# Tuning an antibody Fv against a Microvirga VbhA domain protein

The target is an antitoxin VbhA domain-containing protein from Microvirga, possibly just one domain of it: MTYSRDTTAISEITGQAVNTWSEEWQHECEARAVLKMSKEERDRFFNGKKDADGKTIDRGVISIRGLKSAEQIRTTVERMQVARG

The starting Fv has a heavy chain (HC) and a light chain (LC): VH: QVQLQQSGPRLVRPSQTLSLTCAISGDSISSDWAYWSWIRQSPSRGLEWLGRTYYRSKWLNDYAVSVKSRITVNPDTSRNQFTLQLNSVTPEDTALYYCARSDLLIKPGAFSYWGQGTLVTVSS VL: QSALTQPASVSGSPGQSITISCTGTSSNIGSSNYVTWYQQHPDKAPKVLLYYVSSRASGVSSRFSGSKSGNTASLTISGLQAEDQADYHCSSYASNPRNVFGGGTKLTVL

In silico complex, binder last:
Amino acid sequence: MTYSRDTTAISEITGQAVNTWSEEWQHECEARAVLKMSKEERDRFFNGKKDADGKTIDRGVISIRGLKSAEQIRTTVERMQVARG
Amino acid sequence: QVQLQQSGPRLVRPSQTLSLTCAISGDSISSDWAYWSWIRQSPSRGLEWLGRTYYRSKWLNDYAVSVKSRITVNPDTSRNQFTLQLNSVTPEDTALYYCARSDLLIKPGAFSYWGQGTLVTVSS
Amino acid sequence: QSALTQPASVSGSPGQSITISCTGTSSNIGSSNYVTWYQQHPDKAPKVLLYYVSSRASGVSSRFSGSKSGNTASLTISGLQAEDQADYHCSSYASNPRNVFGGGTKLTVL
């Protein structure tokens, strides 16, 4: 006998079931986390932060994962905001 | 300052259930940023991810195909800890078991925090 | 039977450069940049060296660098030192299963 577990959740963007193993679910989880950030936290998350001398304190997601990945996160955040109304 | 402290028995008989606990300090098990995983290591198989629990609007689990029929990973929010239960163990389940935390956003899939490890022997 | 293939062992002399390969498939390393490298000394838990293919974890020397081409990720250690002697593991975070590891590589510094 094989155990079977529920591995689906409801997409906040489409209202349809998605597999929690999917990239779609992963991207929605990322967007939800970003939406909980303040404006200052979100800016630091994307762009990082430098001190007064120009030395990097934090690297941002644009630097670490690249612009294409950062744009994917922004797009998913925008879609989730629209879905929430 | 996230720290993971493991506990549980180190000897389990074949066909019984292996149970381990991972206590969390310096973070909340309900963090939207975190994934809480169990990983084991043996000479024959190397490192092997077993499964995880995490909170995203509700409690979710993902399990490796190899153990999916036998594994349960449960959060305990009141104690800020999570457990591994692996049913119907055999000697092939003998391994060093770790709990570990990975992060959702900057380091997807990287386990930056590990428990101290628990060597579990499955033997008659 | 590991999902990612690493050489079982690699050796080098102090000051040399060595490279450890990690080969998967188009469904993991070939399609995802969520590749992590770990260093593990005896009796210790693994420690992240590199994540997202080539980003160094805090405190990790620039002697460690990473790259990816096709289905193969590579860890390069330049200026090899005695304390680099350890086991090295690669992993990929992709769809089903979420996390897969290589079999590990034992690095010996001669």

Numbering is sequential along each chain and follows no antibody scheme. Every structure and binding effect here comes from computation, not measurement.

The site combines target loops around R5 and W21 with helical surface that includes Q26, E30, A33, F45, I64 and R65. At the start, CDR-H3 lays hydrophobic side chains against the helices, while the HC framework reaches the loops. LC tyrosines meet target Q26, I64 and R65.

Each round modifies the parent sequence, meaning the best design so far.

## CDR-H2, CDR-H3 and the LC contacts

Round 1 changes K to R at HC position 58 and S to G at LC position 95, and the pair scores above the starting design. In CDR-H2, the lysine only grazes target T8 and A9, whereas the arginine hydrogen bonds to the T8 backbone. In CDR-L3, glycine gives up a faint contact with target W21, and LC R98 loses its bond to the target S22 backbone.

Arginine's long reach and multiple donors suit an exposed backbone, which may explain the gain, but neither change is tested alone. Both enter the parent sequence.

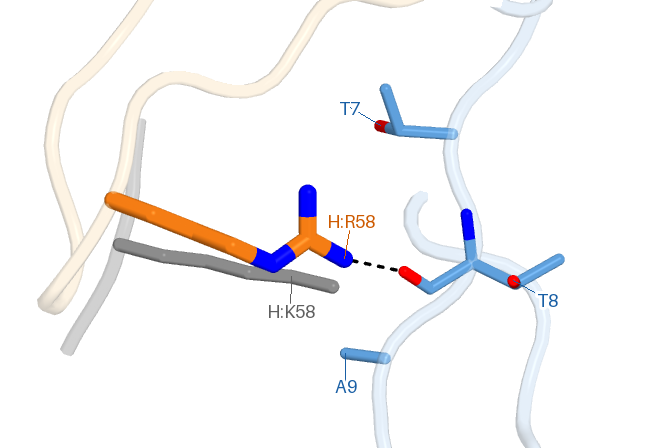
K to R at HC position 58, with the old side chain gray, the new one orange, and target T7, T8 and A9 blue. The close-ups each come from a single predicted structure, whose polar contacts are dashed; some don't hold up in repeat predictions, and the text doesn't count them.

Round 2 combines R to T at HC position 58 with L to K at HC position 104, and ranks far lower than the parent sequence. Beforehand, HC R58 bonds to target T8, while HC L104 in CDR-H3 rests against target C29 and E30 and bonds to Q26 through its backbone. The variant cannot be placed reliably, so its contacts are unknown. Shorter reach at one position or a charge in the packing surface at the other could be responsible.

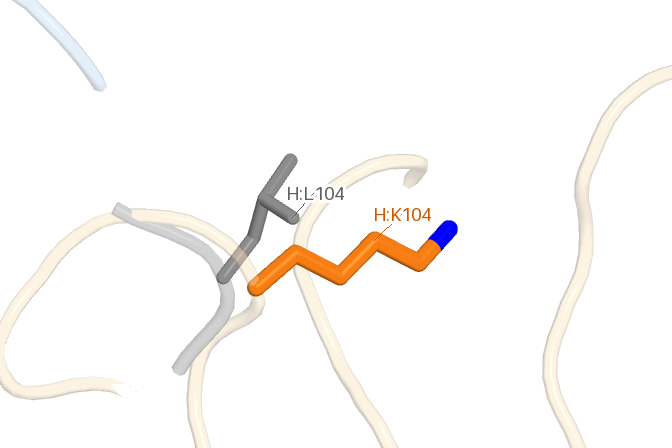
L to K at HC position 104, with the old binder laid onto the new pose and no target residue near enough to draw.

Round 3 tries Y to T at LC position 51 and R to K at LC position 98, which come out far behind in the prediction. In the parent sequence, the framework tyrosine covers target I64, and the CDR-L3 arginine lies against target W21 and bonds to its backbone. No trustworthy pose emerges afterward. Both replacements remove a flat group suited to packing, so either might contribute.

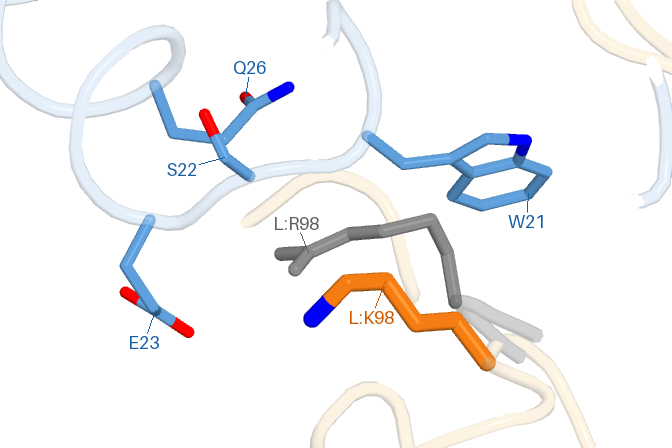
R to K at LC position 98, near target W21, S22, E23 and Q26.

In round 4, L to E at HC position 105 and S to V at LC position 55 are predicted to diminish binding sharply. HC L105 normally nestles among target E30, A33 and F45, with its backbone bonded to R65. LC S55 in CDR-L2 bonds to the target I64 backbone.

The new arrangement is too uncertain to read. Plausibly, glutamate fits poorly in a partly hydrophobic patch beside another acid, and valine lacks serine's hydroxyl, but their effects cannot be separated.

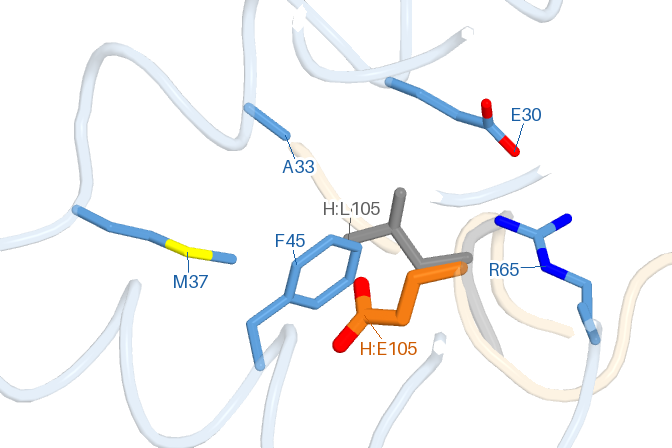
L to E at HC position 105, with target E30, A33, M37, F45 and R65.

Round 5 makes one change, K to L at HC position 107, and scores far below the parent sequence. Neither side chain holds a stable contact with the target from this CDR-H3 position. Elsewhere, LC Y51 and the LC R56 backbone gain hydrogen bonds to target R59, so the contacts do not explain the drop.

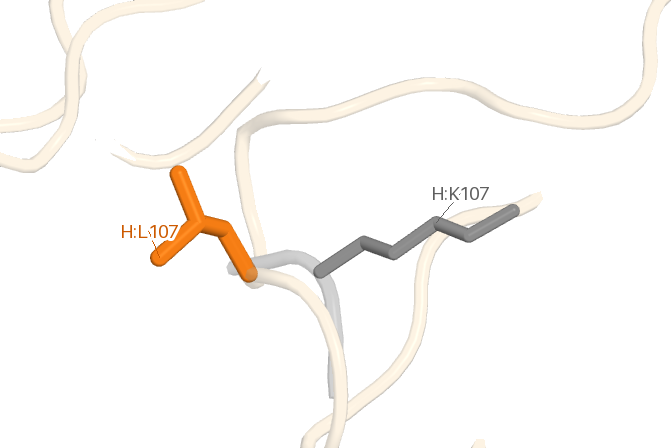
K to L at HC position 107, with no target residue within drawing range.

## CDR-L3 and CDR-L2

Round 6 changes R to M at LC position 98 and ranks lower. Methionine still lies against target W21, but cannot replace arginine's hydrogen bond to that backbone. Other contacts also disappear: HC N61 with target T7, HC D62 packing against target W21, and the salt bridge from HC K68 to target D6. The cost may lie in this wider loosening as much as in the local bond.

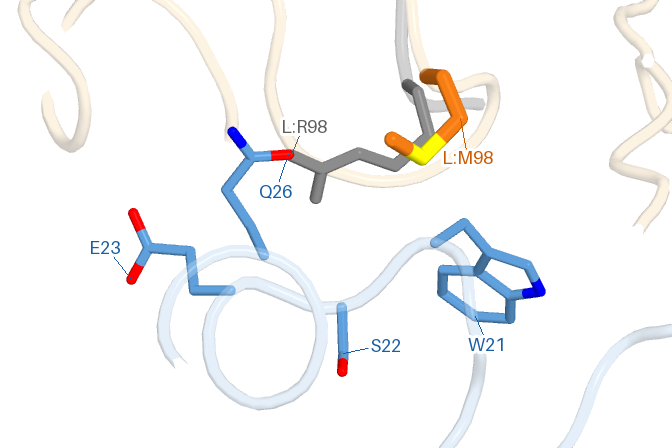
R to M at LC position 98, beside target W21, S22, E23 and Q26.

Round 7 pairs R to K at LC position 56 with Y to F at LC position 93, and finishes about level with the parent sequence, which stays in place. The CDR-L2 lysine brushes target R59, where arginine has no lasting contact. In CDR-L3, removing the hydroxyl turns a hydrogen bond to target Q26 into packing, and HC Y54 also loses its bond to the target T20 backbone. Those bonds seem dispensable here, unless the changes offset each other.

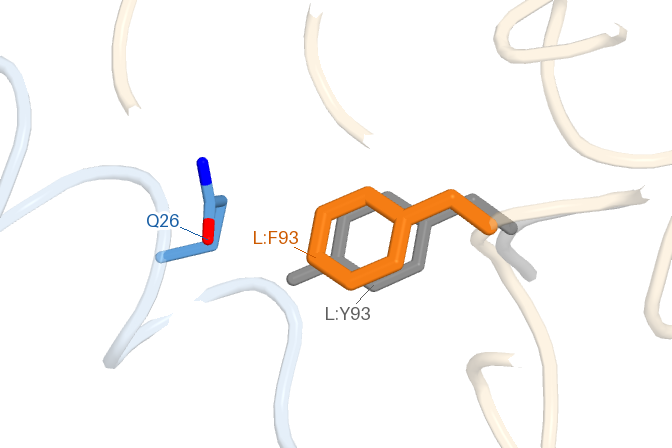
Y to F at LC position 93, next to target Q26.

In round 8, R to Q at LC position 56 and R to Y at LC position 98 score far below the parent sequence. Of the two arginines, only LC R98 has a steady partner beforehand, target W21. A rigid ring may fit that loop poorly, but this is a guess, since the variant has no dependable pose and carries both changes.

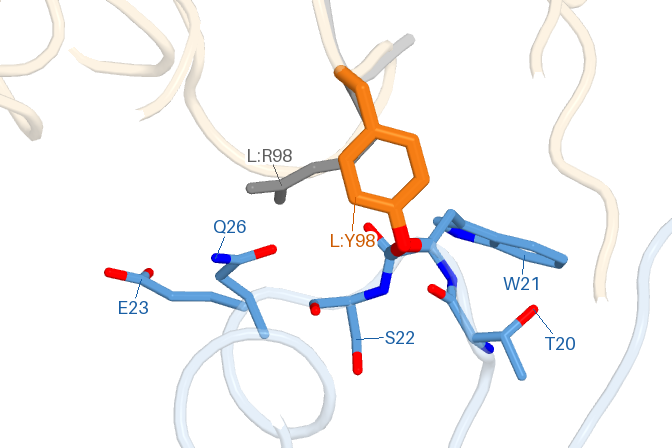
R to Y at LC position 98, with target T20, W21, S22, E23 and Q26.

## The HC loops and the I64 patch

Round 9 joins W to K at HC position 33 with K to L at HC position 107, and comes out ahead in the prediction. The CDR-H1 tryptophan leans on target A33, while the lysine replacing it finds no regular partner. HC L107 now lightly touches target I64. HC T72 gains packing against target Y3 and the LC R56 backbone bonds to target R59, while HC L105 loses its backbone bond to target R65.

This variant differs from round 5 only at HC position 33, so that change makes the difference when HC L107 is present. Removing the bulky ring may let the interface settle differently, though the local contacts offer no clear reason. Both changes carry forward.

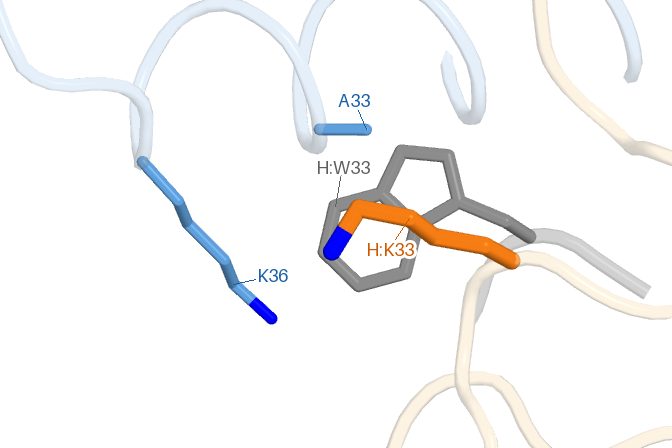
W to K at HC position 33, near target A33 and K36.

Round 10 introduces R to K at HC position 52 and S to T at LC position 55, and ranks lower than the new parent sequence. In CDR-H2, lysine loses arginine's glancing contact with target T20 and W21. Threonine keeps the bond to the target I64 backbone and adds packing there. Arginine's reach may matter more than its light contact suggests, but the pairing leaves this unresolved.

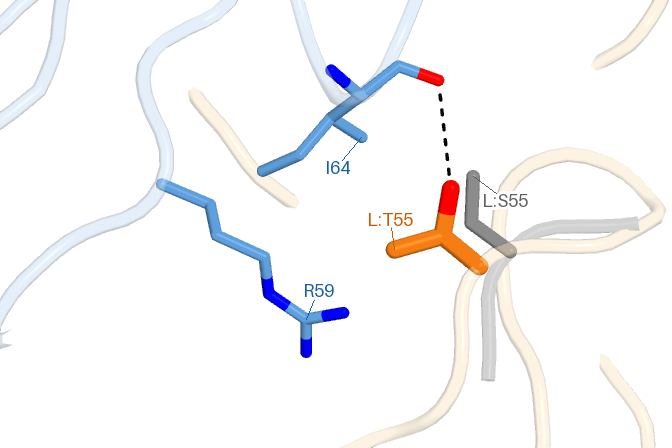
S to T at LC position 55, with target R59 and I64.

## The LC loops around W21, E23 and R65

Round 11 repeats R to M at LC position 98 on the updated parent sequence, and the prediction is essentially unchanged. Methionine preserves packing against target W21 while dropping the bonds to the W21 and S22 backbones. Unlike in round 6, no contacts vanish elsewhere, suggesting that arginine's value depends on the surrounding design. The parent sequence keeps LC R98.

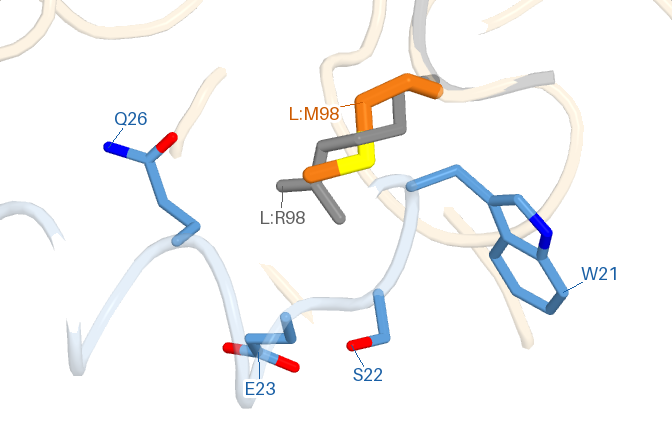
R to M at LC position 98, shown with target W21, S22, E23 and Q26.

Round 12, G to L at LC position 95, is predicted to diminish binding. Glycine skims target W21, whereas leucine presses against target E23. The HC contacts rearrange too: among other shifts, HC D62 stops packing against target T20 and HC L104 loses its bond to target Q26, while HC T72 and L105 gain bonds to target R5 and R65. Extra bulk in this part of CDR-L3 may nudge the Fv into a poorer fit.

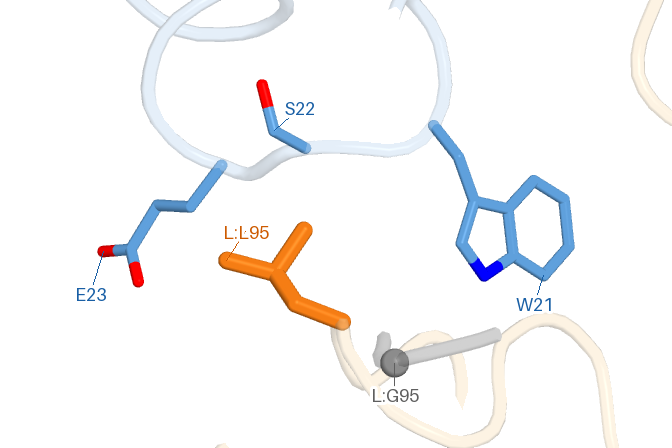
G to L at LC position 95, near target W21, S22 and E23.

With Y to N at LC position 52, round 13 comes out behind in the prediction. This CDR-L2 tyrosine spans target I64 and R65. Asparagine still meets R65 and bonds to the I64 backbone, but HC I106 and LC S55 both lose their contacts with target I64. New contacts with target R65 and S69 apparently do not compensate, perhaps because a small amide covers isoleucine less well than a ring does.

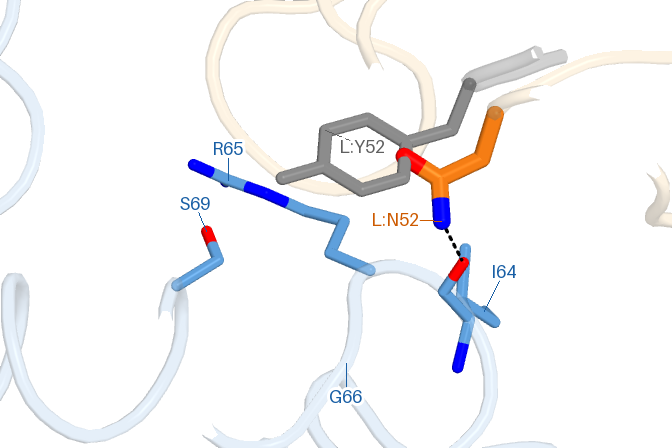
Y to N at LC position 52, with target I64, R65, G66 and S69.

Round 14 combines P to L at HC position 108 and R to M at LC position 98, scoring below the parent sequence. Proline's faint contacts with target Q26 and R65 give way to leucine packing against Q26, and methionine again keeps only the packing with target W21. HC T72, LC S55 and LC Y93 lose contacts with target Y3, I64 and Q26, respectively. Because the methionine alone is neutral in round 11, the leucine is the likelier cause, possibly because proline shapes CDR-H3.

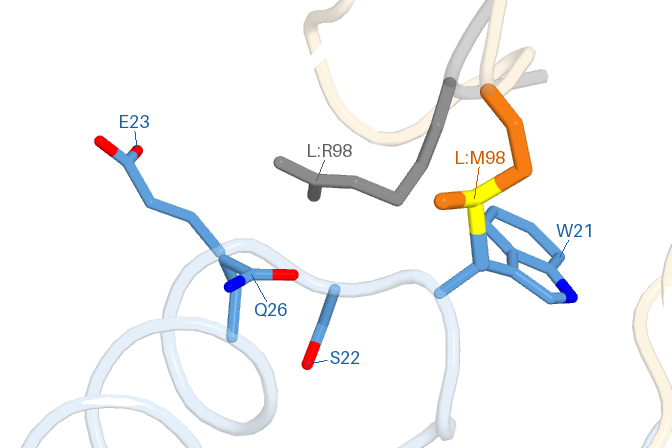
R to M at LC position 98, alongside target W21, S22, E23 and Q26.

Round 15 changes S to Y at LC position 32 and is predicted to boost binding. Serine makes no sustained contact from CDR-L1, but tyrosine reaches across to lie against target E23, and neighboring LC Y34 gains a hydrogen bond to that glutamate. HC T72 and L105 bond to target R5 and R65, while HC Y35 and L104 lose bonds to target Q26 and HC T72 leaves target Y3. The ring plausibly helps by covering the glutamate's carbon chain while leaving its carboxylate available. The change is kept.

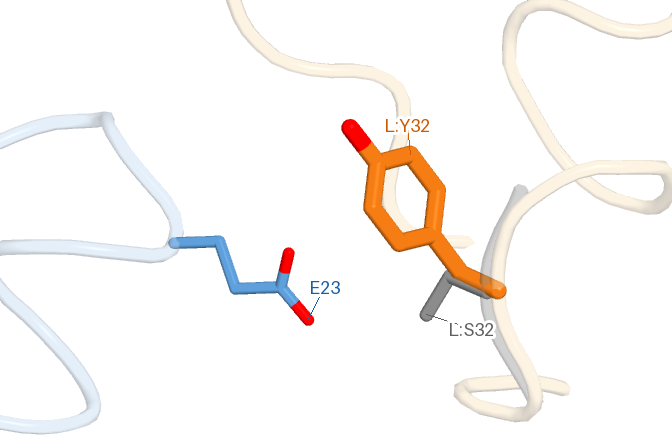
S to Y at LC position 32, beside target E23.

## The whole interface

The round 15 design is the best overall and ranks far higher than the start, with a confidently predicted interface. It carries HC K33, R58 and L107, plus LC Y32 and G95.

Its sequence is: VH: QVQLQQSGPRLVRPSQTLSLTCAISGDSISSDKAYWSWIRQSPSRGLEWLGRTYYRSRWLNDYAVSVKSRITVNPDTSRNQFTLQLNSVTPEDTALYYCARSDLLILPGAFSYWGQGTLVTVSS VL: QSALTQPASVSGSPGQSITISCTGTSSNIGSYNYVTWYQQHPDKAPKVLLYYVSSRASGVSSRFSGSKSGNTASLTISGLQAEDQADYHCSSYAGNPRNVFGGGTKLTVL

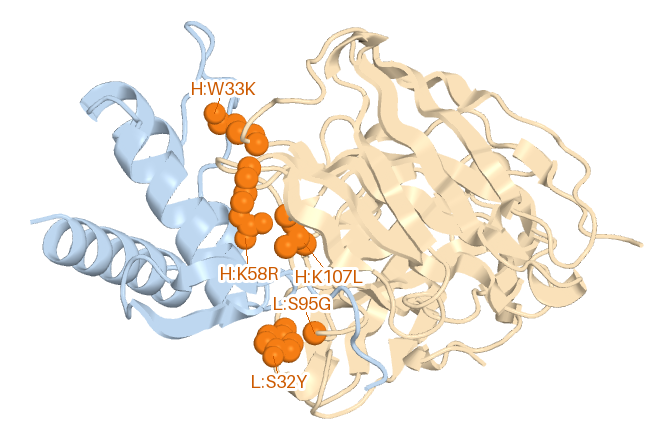
The final complex, with the target pale blue, the binder pale orange and side chains that differ from the start as orange spheres.

The predictions favor leucines at HC 104 and 105 against the helical patch of target C29, E30, A33 and F45, with proline at HC 108. Along the target's N-terminal stretch they favor polar partners: HC R58 for the T8 backbone, HC K68 for D6 and HC T72 for R5. Tyrosines at LC 32, 34 and 93 surround target E23, while those at LC 51 and 52 cover target I64, supported by LC S55. Arginine is the most dependable choice at LC 98 against target W21, with methionine tolerated in one background.

They disfavor a bulky leucine at LC 95, a small amide at LC 52, and HC L107 without HC K33. Charges at HC 104 or 105 also look risky, although that evidence comes only from paired changes.